Designing a minibinder against an Ancylostoma SCP domain-containing protein

A tryptophan set in a loop is the landmark of this site on an SCP domain-containing protein from Ancylostoma, a hookworm. Nearby lie helices bearing phenylalanines and strands rich in arginine.

The target sequence is: MQSALAILATLVSVNVIYAAEDVIDNPEKCWVDRQFRNLFDRAHNKLRISKGLPEMVYDCEFERAASEEEKEGGYLDEKGYGKLIFERTWDRSVLTALERAFDEMKSDPNAMALMTNPKATRFGCWGRLFRVKSTGERKTRVTCAYDKKP

The 66-residue starting binder is: NITIEDRFGSDEKDGSVEVVVTFPDGKTEVKTIKDEEDLEKVKAILDPEDREFAEEIVAIYKPRRR

Folding the sequences together gives this model.
Amino acid sequence: MQSALAILATLVSVNVIYAAEDVIDNPEKCWVDRQFRNLFDRAHNKLRISKGLPEMVYDCEFERAASEEEKEGGYLDEKGYGKLIFERTWDRSVLTALERAFDEMKSDPNAMALMTNPKATRFGCWGRLFRVKSTGERKTRVTCAYDKKP
Amino acid sequence: NITIEDRFGSDEKDGSVEVVVTFPDGKTEVKTIKDEEDLEKVKAILDPEDREFAEEIVAIYKPRRR
């Protein structure tokens, strides 16, 4: 009888300790730095949890798929993958600009259809950081790939 | 003019930052920045405004210590 209560308390404690760790598929294939991957993962999965949807798994094969789309358009369509492409200026922190971009996407029906697709289970993102020479603007361009179209 | 951009990448295995440099003839080269010496070499071929941008890129992946 004591053992059942102790086991339950132990399991709850262990789950709380490990609840914040990210689950990433194909981690040996990742290129995008962890701080960006974590931002993309949080942006999608915080939103999905708020809608009562299961989390998607960040999968570095989909980072690679997004990079192929950036190199040569049409790749994601050929695979039957969803795609989200956006561009923003950034000033002092590109991570802050990306967080703001995802907040803005809550009002974008196309972005919402991709990010909250109940059939999607895997995704990954790729991007560029560049400076526009004529204006001095710092820009970022991000492509995200999803295993299902909306 | 020579331009520089980044593709969100660092190699977590060796901590390097990769940048893409585009030369006036349109050719591109991937430069790997492992340390300050590598960064100074990349900066040496850039305009002053792009030198600042190169430093900003590296700082995203390798926060300043002091």

Nothing here is measured: the structures are computed, and the effect of each mutation is inferred from how a model judges the interface.

At the start, binder D6 pairs its backbone with the target strand at L129, and binder F8 sits among nonpolar target residues including V32, F36 and F40. The binder's second helix offers acidic side chains to target R131, K133 and R138. Each mutant is made from the working design, the best so far, and compared with it. Mutations always refer to the binder.

1. F8->I, when placed in the working design, shifts predicted binding unfavorably. In this loop, phenylalanine reaches target V32, F36, F40, V142 and the strand from W126 to L129. Isoleucine keeps only F36 and G127 to L129, and its backbone hydrogen bond moves from target D33 to G127. A shorter side chain, branched next to the backbone, probably fills the pocket poorly. F8 stays.

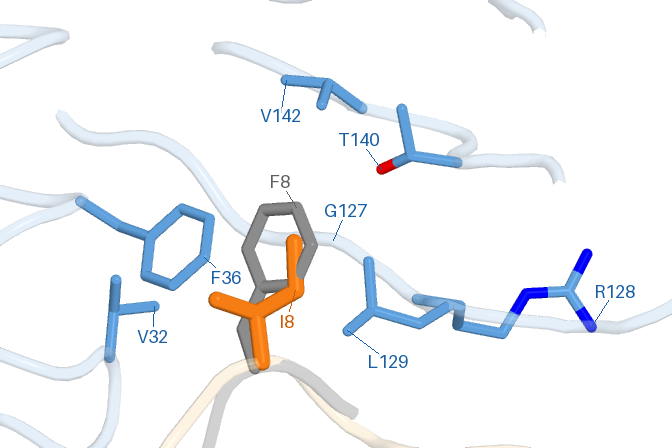
F8->I near target V32, F36, L129 and V142, with the old side chain gray, the new one orange and target residues blue. Each close-up shows one of several predicted models, with close polar atoms joined by dashes; the text counts only contacts that most of the models share.

2. The D6->E + D50->N mutant is predicted to underperform the working design. In the first strand, E6 keeps the backbone pairing with target L129 but no longer packs against it. In the second helix, neutral N50 trades salt bridges to target R131 and K133 for a hydrogen bond to R131. Either loss could be responsible, and neither mutation is kept.

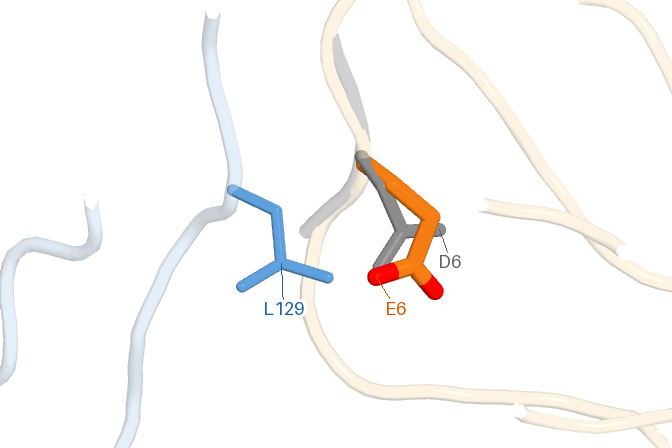
D6->E beside target L129.

3. The E12->R mutant, set against the working design, is an equivalent binder in the model. The loop glutamate forms salt bridges with target R34 and R37 but also lies near the like-charged D33. Arginine makes no lasting contact. Lost attraction and relieved repulsion may cancel, or these charges may matter little. E12 stays.

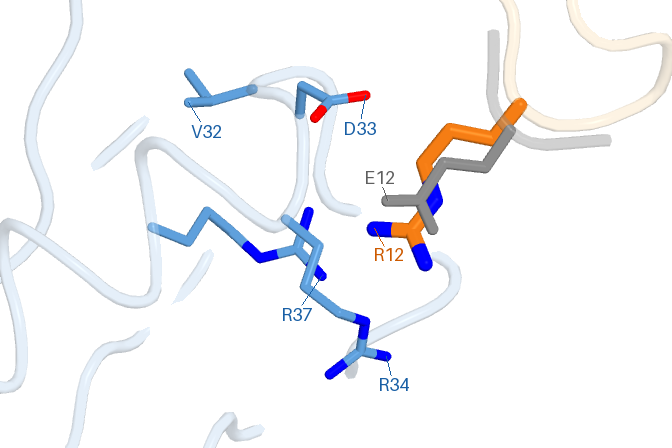
E12->R near target D33, R34 and R37.

4. The binder with R7->H + E18->F is expected to bind more avidly than the working design. Loop residue R7 lies against target W126, with its positive charge close to target R128. The largely neutral histidine packs against both and makes a backbone hydrogen bond to target W31. In the third strand, F18 meets W31 with an aromatic ring in place of an acid. Less repulsion and better nonpolar packing are both plausible causes, and this pair cannot separate them. Both mutations enter the working design.

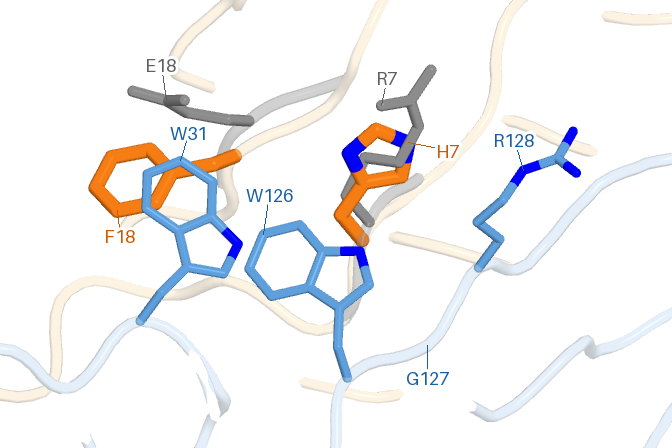
R7->H + E18->F with target W31, W126 and R128.

5. E5->L + I60->Y shifts predicted binding sharply for the worse. In the first strand, leucine still touches target R128 but gives up glutamate's salt bridge to it and the contact with F130. In the second helix, tyrosine leaves target F36 for W90 and hydrogen-bonds to the backbone of V94. Binder H7 also loses its hold on target W31 and R128. The lost charge, the bulky ring or both may unsettle the interface. Neither mutation is kept.

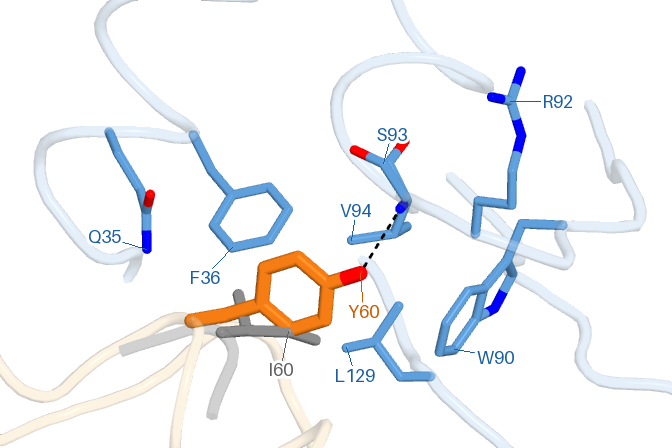
I60->Y among target Q35, F36, W90 and V94.

6. The F8->M mutant's predicted binding outperforms that of the working design. Methionine retains target V32, F36, F40, G127 and L129 and the backbone bond to D33, while letting go of W126 and V142. Touching more residues is therefore not always better. A flexible, unbranched chain may settle into the pocket more easily than a rigid ring, while still reaching F40, which isoleucine misses. M8 is carried forward.

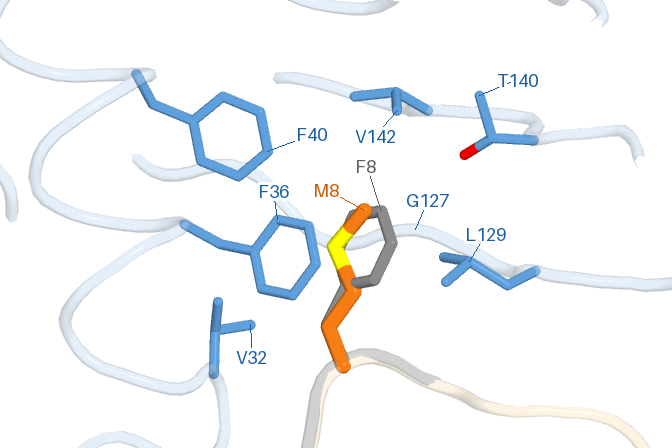
F8->M among target V32, F36, F40 and L129, with the old binder laid onto the new pose.

7. The R64->G mutant is predicted to be as good a binder as the working design. Neither residue has a stable target contact from this loop near the binder's end, which probably explains the tolerance. R64 stays.

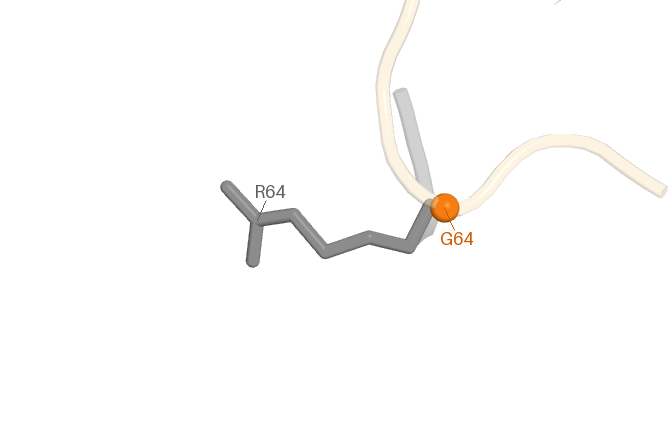
R64->G, with no target residue close enough to be drawn.

8. The binder with M8->V + K27->R is expected to bind less avidly than the working design. Valine keeps the backbone bond to target D33 but falls short of F40. Position 27, in the fourth strand, has no persistent target contact with either residue. Valine is the likelier cause, since it shares isoleucine's branching and short reach, though it is not tested alone. Both are dropped.

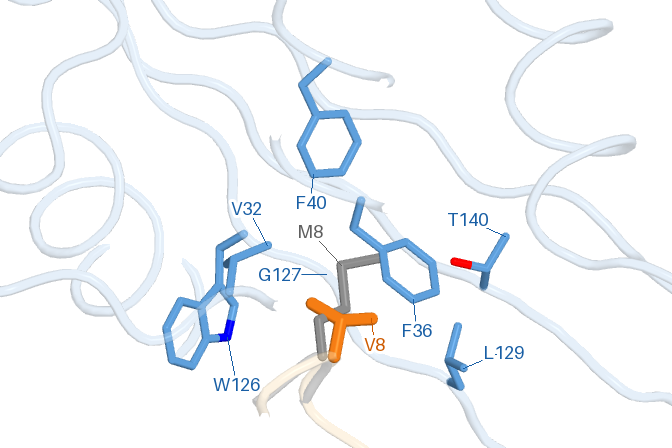
M8->V near target V32, F36, F40 and L129.

9. E49->P leaves predicted binding about where it was. In the second helix, glutamate lies against target R131 and forms a salt bridge with K133, whereas proline only grazes R131. Binder D47 and D50 lose their bridges to K133 as well, which suggests that this lysine contributes little. E49 stays.

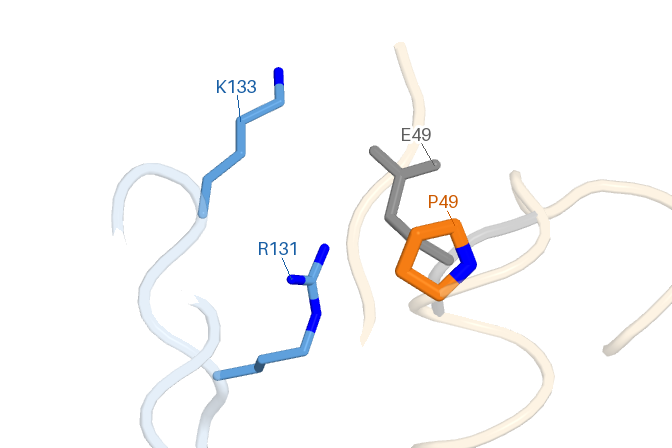
E49->P beside target R131 and K133.

10. The I60->D mutant underperforms the working design in the prediction. Isoleucine packs against target F36 and V94. Aspartate leaves F36 and gains hydrogen bonds to target S93 and the backbone of V94. These probably do not repay the cost of placing a charge against a nonpolar patch. I60 stays.

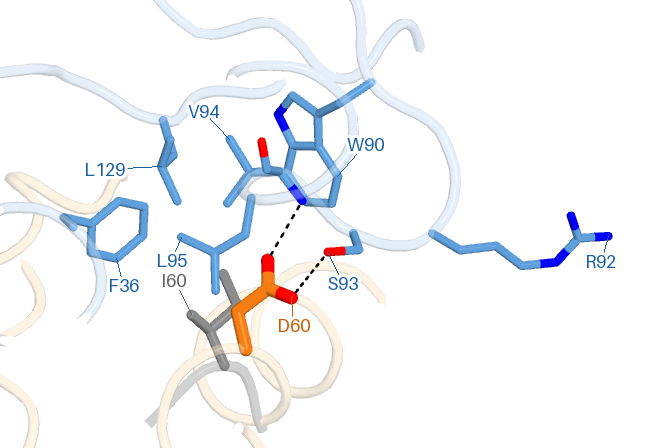
I60->D near target F36, S93 and V94.

11. The D11->E + D47->E mutant is modelled as an equivalent binder to the working design. In the second strand, D11 has no firm contact and E11 merely brushes target K29. In the loop before the second helix, E47 loses aspartate's salt bridge to target K133, which again appears dispensable. Neither mutation is kept.

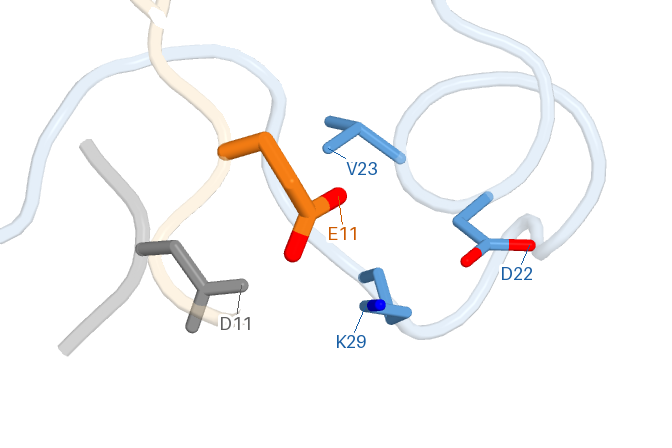
D11->E near target D22, V23 and K29.

12. The binder with F18->G is predicted to bind less avidly than the working design. Glycine has no side chain to lay against target W31, and binder S10 loses its backbone hydrogen bond to that same tryptophan. Covering W31 seems to help, although glycine may also loosen the binder's strand. F18 stays.

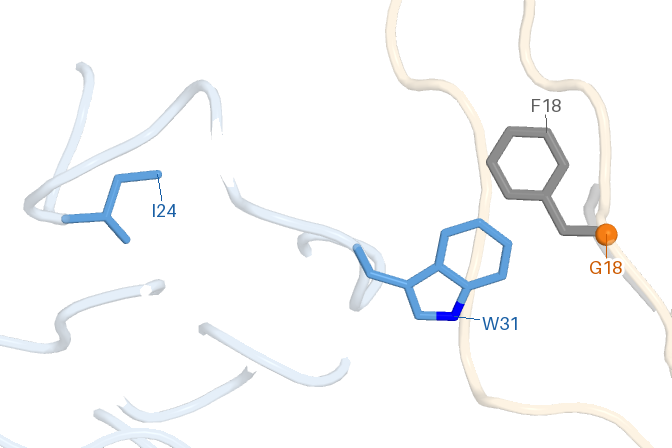
F18->G beside target I24 and W31.

13. H7->G + M8->F causes a large unfavorable shift in predicted binding. Glycine only skims the target, losing histidine's packing on W126 and R128 and its backbone bond to W31. Binder S10 loses its bond to W31 too. Phenylalanine regains its broad pocket contacts, but mutant 6 already favors methionine, so both mutations may contribute. Neither is kept.

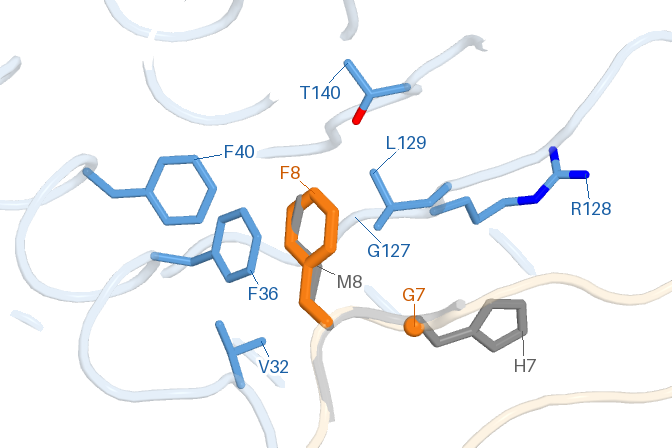
M8->F + H7->G, with target V32, F36, F40, R128 and L129.

14. The V30->F + E49->Q mutant's computed binding parallels that of the working design. In the fourth strand, phenylalanine turns a glancing contact with target W31 into real packing. Glutamine hydrogen-bonds to target R131 and gives up the bridge to K133. With F18 already on W31, another ring may add little, though opposing effects could cancel. The working design is unchanged.

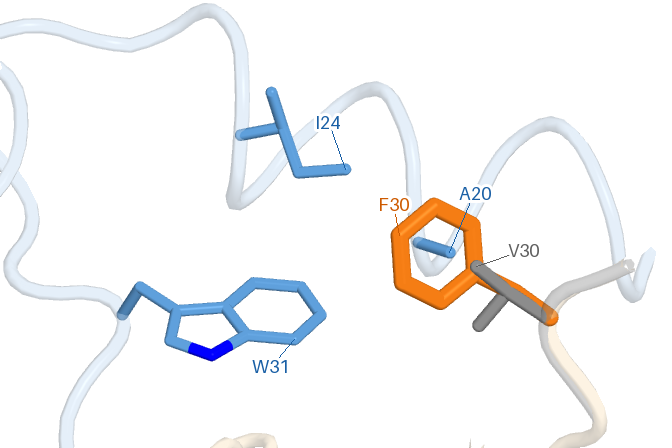
V30->F near target A20, I24 and W31, with the old binder laid onto the new pose.

15. The E49->A mutant is predicted to be about as strong a binder as the working design. Alanine scarcely reaches target R131 and cannot pair with K133. Together with proline and glutamine, it suggests that position 49 needs neither charge nor length. E49 stays.

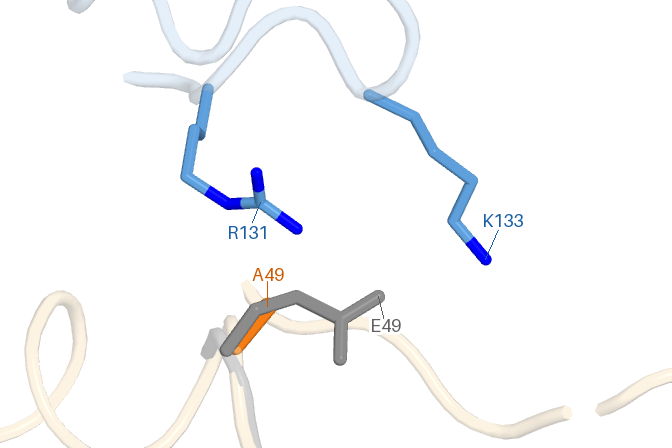
E49->A beside target R131 and K133.

16. The binder with F18->L is expected to bind as avidly as the working design. Leucine packs against target W31, as phenylalanine does. Compared with the glycine result, this suggests that nonpolar bulk is enough and a ring is optional. F18 stays.

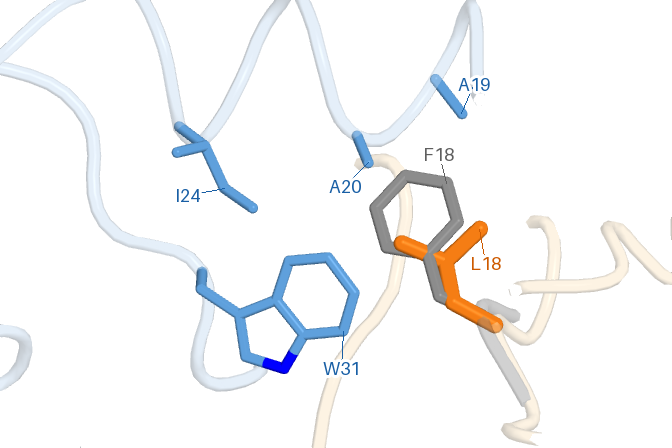
F18->L near target I24 and W31.

17. D47->N + I60->L leaves predicted binding essentially unchanged. Asparagine drops the salt bridge to target K133. Leucine keeps target V94 and the backbone bond to Q35 but leaves F36. Losing F36 is thus unlikely to be the whole explanation for the aspartate and tyrosine mutants, and a medium-sized nonpolar side chain may be what counts. Neither mutation is kept.

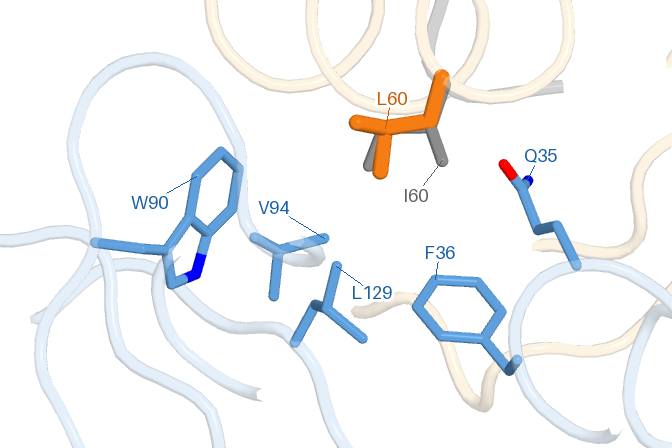
I60->L among target Q35, F36 and V94.

18. The H7->A mutant is predicted to underperform the working design by a wide margin. Alanine keeps the backbone bond to target W31 and the contact with W126, but no longer reaches R128. Binder S10 also loses its bond to W31, and binder I60 leaves target V94. This single mutation shows the importance of histidine's side chain in the model, perhaps because it steadies the whole loop. H7 stays.

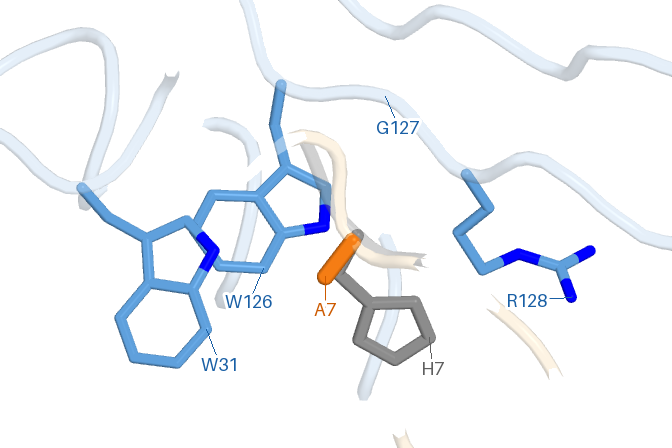
H7->A near target W31, W126 and R128.

The best design is mutant 6, which carries R7->H + F8->M + E18->F. It is predicted to bind far better than the start, and its interface is modelled with confidence.

Its sequence is: NITIEDHMGSDEKDGSVFVVVTFPDGKTEVKTIKDEEDLEKVKAILDPEDREFAEEIVAIYKPRRR

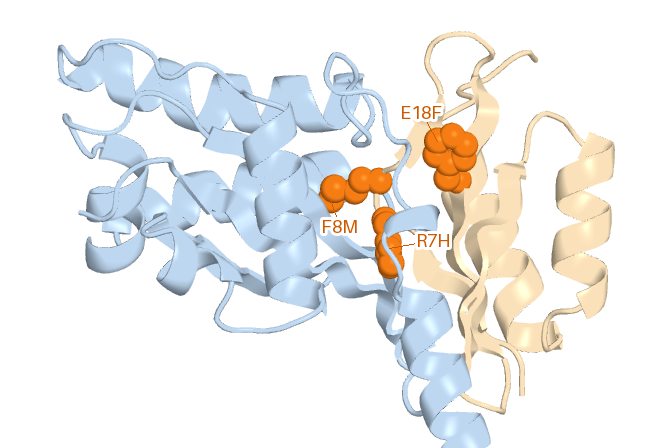
The final complex, with the target pale blue, the binder pale orange and the side chains that differ from the start as orange spheres.

The predictions favor a binder anchored by positions 7 and 8. At 7 they favor histidine against target W126 and R128, with alanine and glycine to be avoided. At 8 they favor methionine, long and flexible enough to reach target F40, over phenylalanine, and they disfavor short, branched side chains. Position 18 does best with nonpolar bulk on target W31, either phenylalanine or leucine. Position 60 suits isoleucine or leucine against target V94, while aspartate, and possibly tyrosine, should be avoided.

Binder E5, D6 and D50 are prudent to keep, although each is changed only within a pair. Binder F53, E56 and Y61 also contact the target but remain untested. Positions 11, 12, 47, 49 and 64 tolerate the changes tried, so the predictions favor attention to fit around target W31, F40 and R128 over salt bridges to K133.